# Fitting a nanobody to the helices of a sigma factor

An RNA polymerase sigma factor from an Armatimonadota bacterium posed a mixed chemical problem. Its helices placed oily side chains beside charged and polar ones, so a binder had to cover the former without stranding the latter.

Target sequence: MRQDVSAAISAGGTGLLNLRRGGAGVIHPRAPAAVDESDARGGVADALTDDVLVARARAGDRDAFALLVTRYQDRVHSITRAFVREPDDALDLVQETFVKAFQGLPRFRGGSSFYTWLYRIAVNNCKDFLRRRAVRPSISLEEELLQDAGSEPASHHPHADPAGMAEREELCAVVQAAVAMLPEKLRLAIVLHDIEGVPQREVAEILKCPVGTVKSHVFRGRRQLRKLLGDYVGDKD

Starting nanobody: QVQLQESGGGLVQAGGSLRLSCAASGSIKGVLSVTWYRQAPGKQREWVATMLGEMFTLYASSVEGRFTLSRDNAKNTVYLQMNSLKPEDTAVYYCNLNRAGREYWGQGTQVTVSS

A model of the two together, with the target as the first chain:
Amino acid sequence: MRQDVSAAISAGGTGLLNLRRGGAGVIHPRAPAAVDESDARGGVADALTDDVLVARARAGDRDAFALLVTRYQDRVHSITRAFVREPDDALDLVQETFVKAFQGLPRFRGGSSFYTWLYRIAVNNCKDFLRRRAVRPSISLEEELLQDAGSEPASHHPHADPAGMAEREELCAVVQAAVAMLPEKLRLAIVLHDIEGVPQREVAEILKCPVGTVKSHVFRGRRQLRKLLGDYVGDKD
Amino acid sequence: QVQLQESGGGLVQAGGSLRLSCAASGSIKGVLSVTWYRQAPGKQREWVATMLGEMFTLYASSVEGRFTLSRDNAKNTVYLQMNSLKPEDTAVYYCNLNRAGREYWGQGTQVTVSS
Repeated sequence: MRQDVSAAISAGGTGLLNLRRGGAGVIHPRAPAAVDESDARGGVADALTDDVLVARARAGDRDAFALLVTRYQDRVHSITRAFVREPDDALDLVQETFVKAFQGLPRFRGGSSFYTWLYRIAVNNCKDFLRRRAVRPSISLEEELLQDAGSEPASHHPHADPAGMAEREELCAVVQAAVAMLPEKLRLAIVLHDIEGVPQREVAEILKCPVGTVKSHVFRGRRQLRKLLGDYVGDKD
Repeated sequence: QVQLQESGGGLVQAGGSLRLSCAASGSIKGVLSVTWYRQAPGKQREWVATMLGEMFTLYASSVEGRFTLSRDNAKNTVYLQMNSLKPEDTAVYYCNLNRAGREYWGQGTQVTVSS
């Protein structure tokens, strides 16, 4: 029986946390430094706090800003992918977000965390993009799955357990498509809180709304996702 | 899955130039970022340069003004042009592509700069 997708949503944050680690359309693990020793040695950058990196970047240290880009690029990409159908537009919005962050860093006062400030820039860029286009993402789950499959090379590496990787890729694409079908306010709350792990109080700061509104949007978003994902697999339990 | 092949390394005298290539087995249009790292024997891997999207680039202070990133989407290839090379640039150079949150690594190409 196809209960895995419904159970991922019903398990509250656990299933969404797994999808967050792979991103809303991304399966690449971020955390396991032991998987590749060369990747693990690159993890020295992850030991520095955002506060340290921001202070150094404000002083002109470009390595520090590059580390912030590396740390947050996938998370910002996940946010933009939740709003735009075209992969190239999502990449343009990521680029625009970091350009604005670089230009605006001297004015960053530290009254909020760096990621809260960065995500506000990303959300504003996405809203501006949608307003200019006057078109919201409106693709079916089947179209989203086909688009994701077509964007990857046909030759997936078999050493990495192709069946297991194919299943994770399909699940991420299904969830990403379902999130894209949510109304904008619910989508923002789900992406920021459940996918990116932002505490609801900080989501409220990013979205400029009361925390109670965030809580309501997360609840309603989760409910709609359960329905959308249940309809996809044909299992309503 | 994207496979990467670095090339263009070799032996060069100080002050010389090399162009490293990172050729992908598939389209690079969906690539979020391209990053070059280098690692000298017995040292930690060092960040060299990042291209985010197609136009936003960052360079390590040690290479700024000497190294330039570019890309050719038609050839699915990213380039690192290295000018005014110094002995301290001697290392194995690795290309990293981030696409849809997945990282892809090449096997590396040796650059050796003699005095």

Both chains were numbered sequentially, without antibody numbering. All structures were predicted, and each edit's effect was inferred from computation rather than measured. Every design was compared with its parent, the best sequence up to that point.

## Design 1: Trp56, Leu99 and Thr101

The binder received tryptophan in place of Phe56, leucine in place of Arg99 and threonine in place of Gly101. Phe56, in CDR2, had rested against target Phe65, Gln95 and Val99. In CDR3, Arg99 had no stable partner and Gly101 grazed target Asp74.

The short version: likely much worse binding. No reliable pose emerged, and no single edit could be blamed.

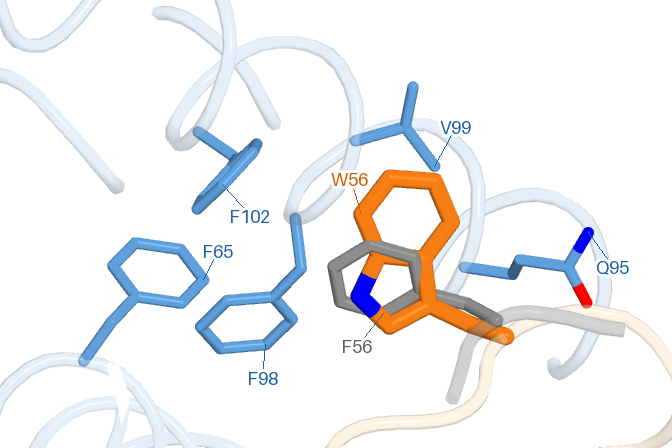
Tryptophan in place of Phe56, overlaid on the parent's pose near target Phe65, Gln95 and Val99, with the old side chain gray, the new orange and the target blue. The close-ups each come from a single predicted structure, whose polar contacts are dashed; some don't hold up in repeat predictions, and the text doesn't count them.

## Design 2: Ala31 and Gly100

This design had alanine in place of Val31, a CDR1 residue that brushed target Leu91, and glycine in place of Ala100, which made no lasting contact.

The predicted outcome was a large gain in binding, and both edits were kept. Contacts at both positions were unchanged and did not explain it. Smaller residues may have let the loops settle more easily.

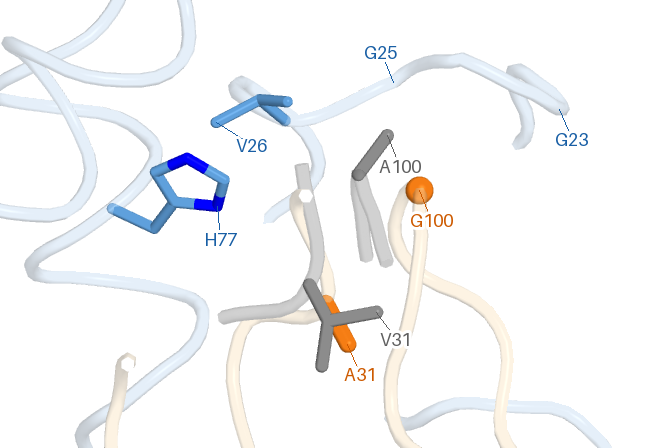
Alanine in place of Val31 and glycine in place of Ala100, with target Gly23, Gly25, Val26 and His77.

## Design 3: Asp55

The edit was aspartate in place of Met55, whose backbone hydrogen-bonded to target Gln95.

In the modelled complex, this variant bound far less favorably than the parent. The bond survived, but the pose moved. A second negative charge beside binder Glu54 may have been unwelcome near target Asp88 and Asp92.

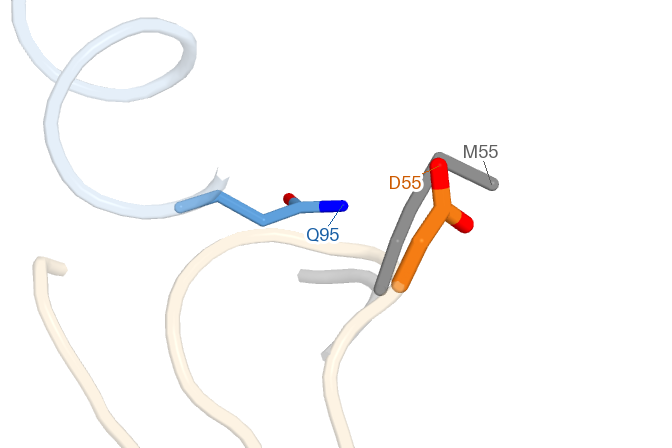
Aspartate in place of Met55, with target Gln95.

## Design 4: Tyr32 and Trp103

Here the binder had tyrosine in place of Leu32 and tryptophan in place of Glu103. Leu32 had nestled among target Gln73, Asp74, His77, Leu91 and Val94, while Glu103 had no regular partner.

Predicted affinity stayed about where it was, and the parent stood. In a shifted pose, Tyr32 hydrogen-bonded to target His77 but left Leu91 and Val94, and Trp103 met target Thr70. Binder Asn98 lost its bond to target Asp74, and binder Arg102 its salt bridge to Glu169. Gains and losses perhaps cancelled.

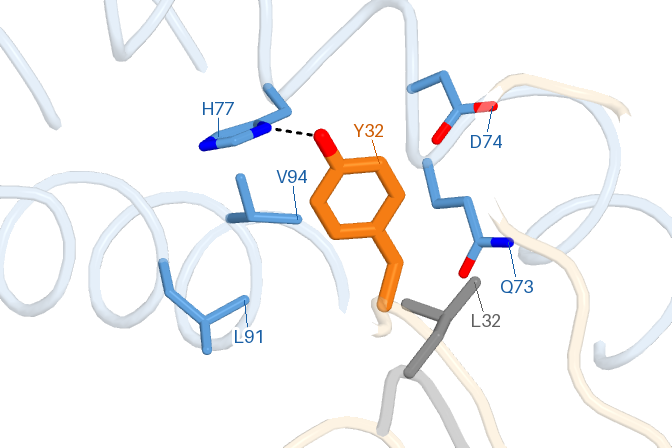
Tyrosine in place of Leu32, with target Gln73, Asp74, His77, Leu91 and Val94.

## Design 5: Arg29

CDR1 received arginine in place of Lys29, which had formed a salt bridge with target Asp88.

The variant's computed affinity was far lower than the parent's, and its pose was uncertain. Charge was conserved, so arginine's broader tip may have fitted poorly, though no contacts established this.

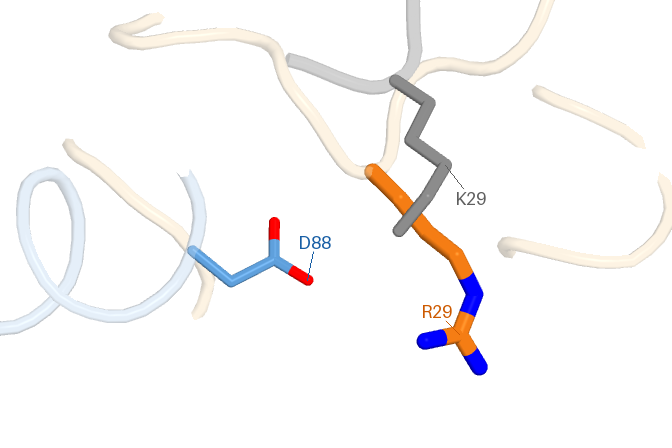
Arginine in place of Lys29, with target Asp88.

## Design 6: Asp58

The edit was aspartate in place of Leu58, which had lain against target Phe65, Ala66 and Phe102.

In short, binding was likely much worse, with no dependable pose. Burying a carboxylate against those nonpolar residues would probably cost it water without supplying a partner.

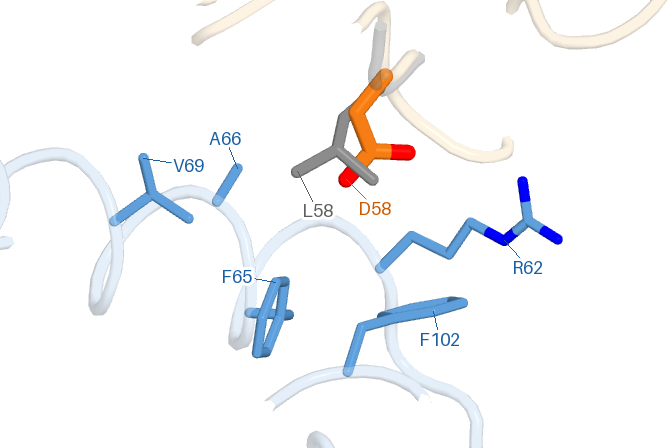
Aspartate in place of Leu58, overlaid on the parent's pose near target Phe65, Ala66 and Phe102.

## Design 7: His54

CDR2 received histidine in place of Glu54, which had only skimmed target Gln95.

The expected outcome was a gain in binding, and this became the parent. The pose adjusted, and His54 leaned on target Asp88, hydrogen-bonded to Asp92 and bonded to Gln95 through its backbone. Removing an acid beside two target acids plausibly outweighed losing binder Arg102's salt bridge.

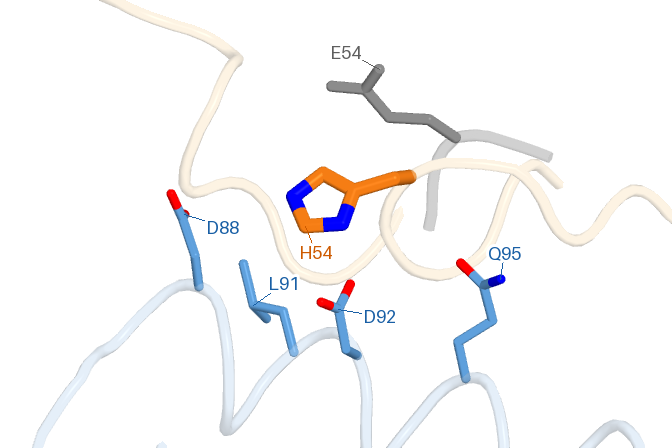
Histidine in place of Glu54, with target Asp88, Asp92 and Gln95.

## Design 8: Tyr32 and Tyr102

The edits were tyrosine in place of Leu32, still seated between target Gln73 and Val94, and tyrosine in place of Arg102, now unpartnered.

In the model, the variant bound less favorably than the parent. The binder shifted, leaving Tyr32 just brushing target Gln73 and Tyr102 unengaged. Binder Asn98 again lost target Asp74. New CDR2 packing apparently failed to compensate.

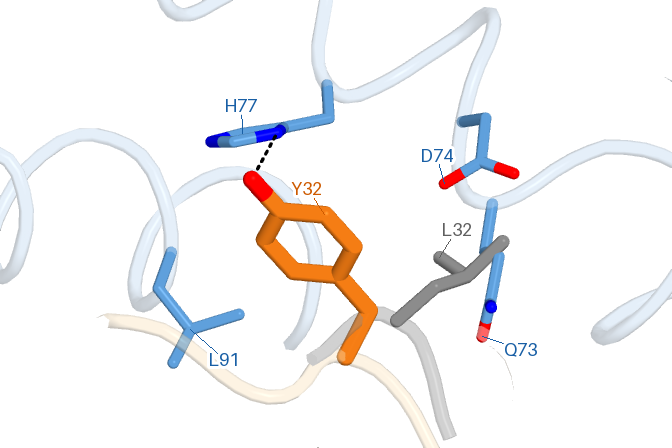
Tyrosine in place of Leu32, with the parent overlaid on the new pose near target Gln73, Asp74, His77 and Leu91.

## Design 9: Pro30 and Leu56

This design had proline in place of Gly30, which grazed target Leu91, and leucine in place of Phe56, which spanned target Phe65, Gln95, Phe98, Val99 and Phe102.

Predicted affinity fell. In the altered pose, Pro30 had no steady partner and Leu56 retained only target Phe98 and Val99. Thinner packing or a stiffened CDR1 could have been responsible.

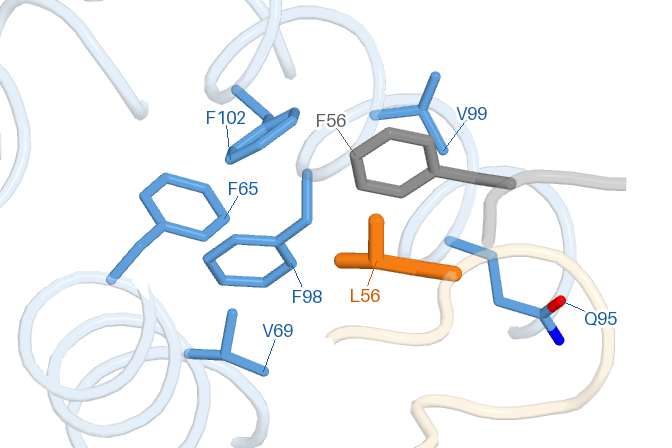
Leucine in place of Phe56, with target Phe65, Phe98, Val99 and Phe102.

## Design 10: Lys54, Asp55 and Asn103

The binder received lysine in place of His54, aspartate in place of Met55 and asparagine in place of Glu103. His54 had engaged target Asp88, Asp92 and Gln95, Met55's backbone had bonded to Gln95, and Glu103 had been free.

Computed affinity was higher than the parent's, and all three edits were carried forward. Lys54 kept only the backbone bond to target Gln95, Asp55 added a side-chain bond to it, and Asn103 stayed free. Unlike in design 3, Asp55 had a positive neighbor, which may have offset its charge, although no edit was isolated here.

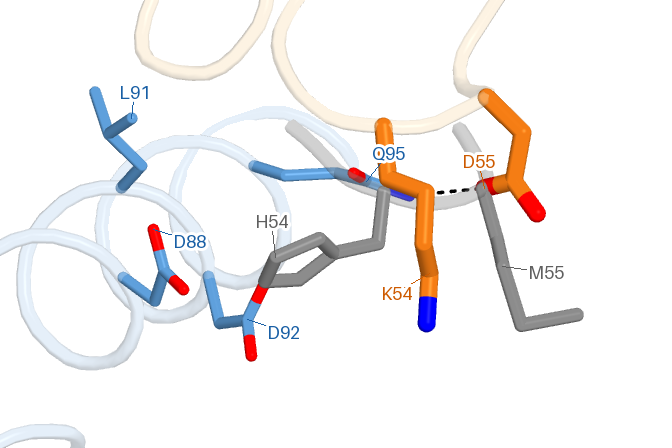
Lysine in place of His54 and aspartate in place of Met55, with target Asp88, Asp92 and Gln95.

## Design 11: Tyr32, Ile58 and Arg59

The edits were tyrosine in place of Leu32, isoleucine in place of Leu58 and arginine in place of Tyr59. Leu32 had held its usual site, Leu58 had touched target Phe65 and Phe102, and Tyr59 had grazed target Arg62.

The short version: likely far worse binding. The pose moved, and Tyr32 scarcely reached target Gln73. Ile58 traded target Phe102 for Ala66, and Arg59's backbone bonded to Arg62. Binder Asn98 switched from target Asp74 to Gln73. Lost packing at position 32 may have contributed.

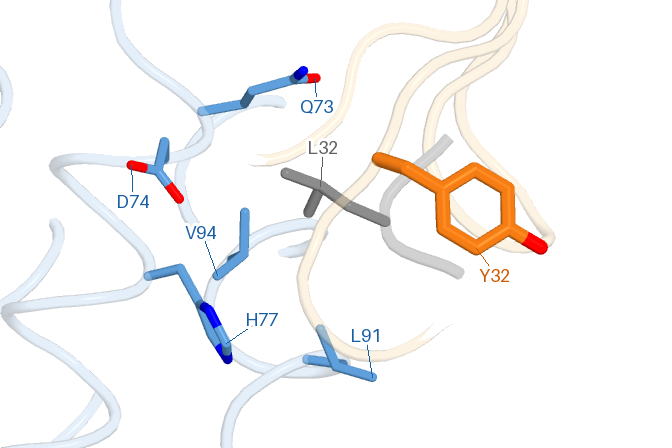
Tyrosine in place of Leu32, with target Gln73, His77, Leu91 and Val94.

## Design 12: Ile32, Pro53 and Phe59

This design had isoleucine in place of Leu32, proline in place of Gly53 and phenylalanine in place of Tyr59. Leu32 had reached from target Gln73 to Val94, while Gly53 and Tyr59 had brushed target Gln95 and Arg62, respectively.

The predicted outcome was no real change, so the parent remained. With the binder repositioned, Ile32 lost target Leu91 and Val94, Pro53 covered Leu91 and Gln95, and Phe59 still brushed Arg62. Binder Leu52 and Phe56 left target Phe98. Packing seemed merely redistributed.

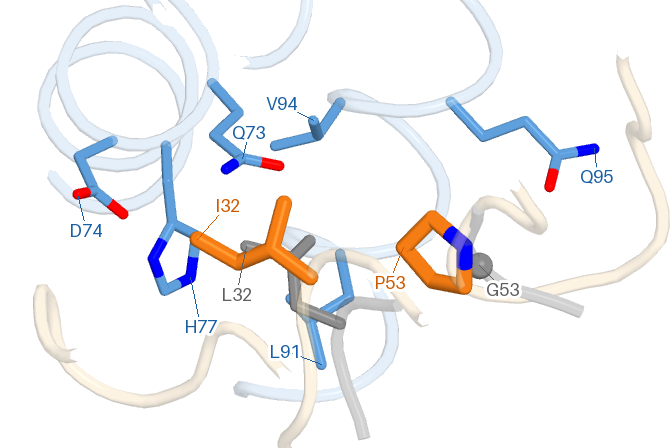
Isoleucine in place of Leu32 and proline in place of Gly53, with target Leu91, Val94 and Gln95.

## Design 13: Leu53

The sole edit was leucine in place of Gly53, which lightly touched target Gln95.

In the modelled complex, the variant bound less favorably than the parent. Leu53 pressed against target Leu91 and Gln95, and binder Lys54 gained a salt bridge to target Asp92. However, the pose shifted and binder Asp55 lost its backbone bond to Gln95, suggesting that the bulk displaced the loop.

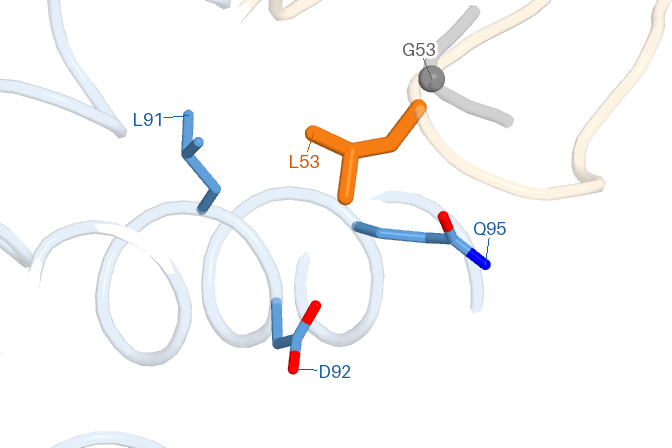
Leucine in place of Gly53, with target Leu91, Asp92 and Gln95.

## Design 14: Met56 and Asp59

The edits were methionine in place of Phe56, which covered the target's phenylalanine cluster, and aspartate in place of Tyr59, which grazed target Arg62.

Expected affinity held roughly level, and neither edit was kept. In a shifted pose, Met56 retained target Gln95, Phe98 and Val99 but lost Phe65 and Phe102. Asp59 gained a salt bridge and a backbone bond to target Arg62, possibly making up the difference.

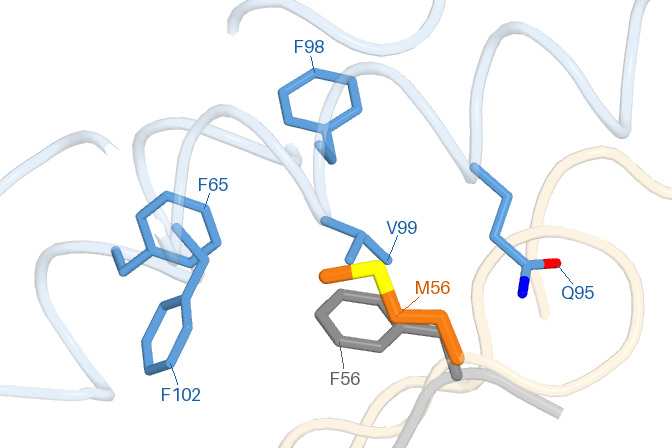
Methionine in place of Phe56, with target Phe65, Phe98, Val99 and Phe102.

## Design 15: Asp31, Ile32 and Glu58

The binder received aspartate in place of Ala31, isoleucine in place of Leu32 and glutamate in place of Leu58. The first two had touched target Leu91, Ala31 only faintly, and Leu58 had met target Phe65 and Phe102.

Computed affinity was far below the parent's, and no trustworthy pose appeared. An acid at position 58 was a plausible cause, echoing design 6, but the other edits could have contributed.

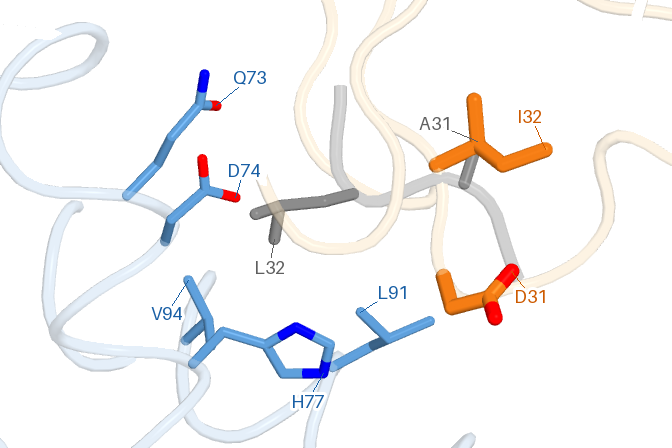
Isoleucine in place of Leu32 and aspartate in place of Ala31, overlaid on the parent's pose near target His77, Leu91 and Val94.

## Design 16: Trp58

The edit was tryptophan in place of Leu58, which rested on target Phe65 and Phe102.

In short, binding was likely unchanged, and the parent stood. Trp58 spread over target Arg62, Phe65, Ala66 and Val69 and hydrogen-bonded to Arg62's backbone. The pose shifted, and losing binder Asp55's backbone bond to target Gln95 may have offset these gains.

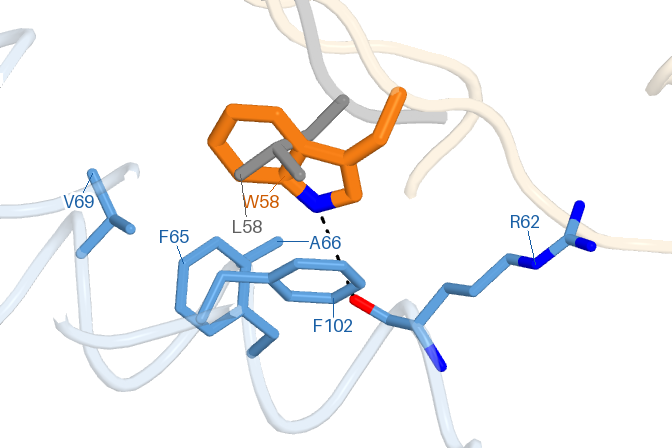
Tryptophan in place of Leu58, with target Arg62, Phe65, Ala66 and Val69.

## The best design and what the target favored

Design 10 was best overall, carrying Ala31, Lys54, Asp55, Gly100 and Asn103. Its interface was confidently modelled, and its predicted binding far exceeded the starting nanobody's.

Final sequence: QVQLQESGGGLVQAGGSLRLSCAASGSIKGALSVTWYRQAPGKQREWVATMLGKDFTLYASSVEGRFTLSRDNAKNTVYLQMNSLKPEDTAVYYCNLNRGGRNYWGQGTQVTVSS

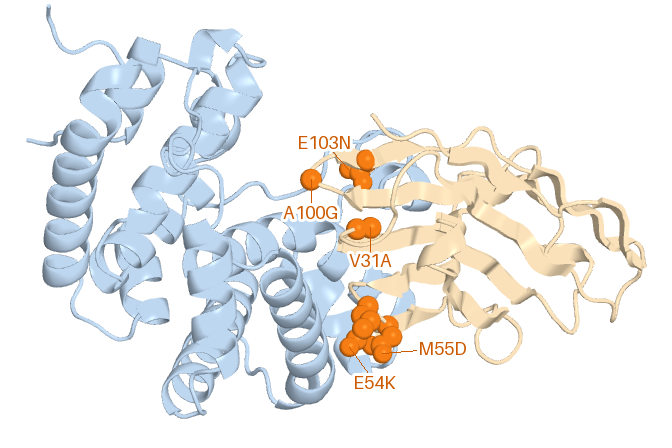
The final complex, with the target pale blue, the binder pale orange and side chains differing from the start as orange spheres.

The predictions favored a nonpolar core, with binder Leu32 reaching target Leu91 and Val94, Leu52 on Val69, Val94 and Phe98, and Phe56 and Leu58 on the cluster around Phe65. Framework Trp47 covered target Ala66 and its neighbors. Around this core, binder Ser33 bonded to target Gln73, Asn98 to Asp74, and Lys54 and Asp55 to Gln95, while binder Glu64 and Arg102 paired with target Arg62 and Glu169.

They also favored lysine over arginine at binder position 29, small residues at 31 and 100 (tested together), and histidine or lysine at 54. They disfavored an acid at 58, adjacent acids at 54 and 55, and leucine at 53. No design that replaced Leu32 or Phe56 improved predicted binding, and extra contacts often came at the expense of existing ones.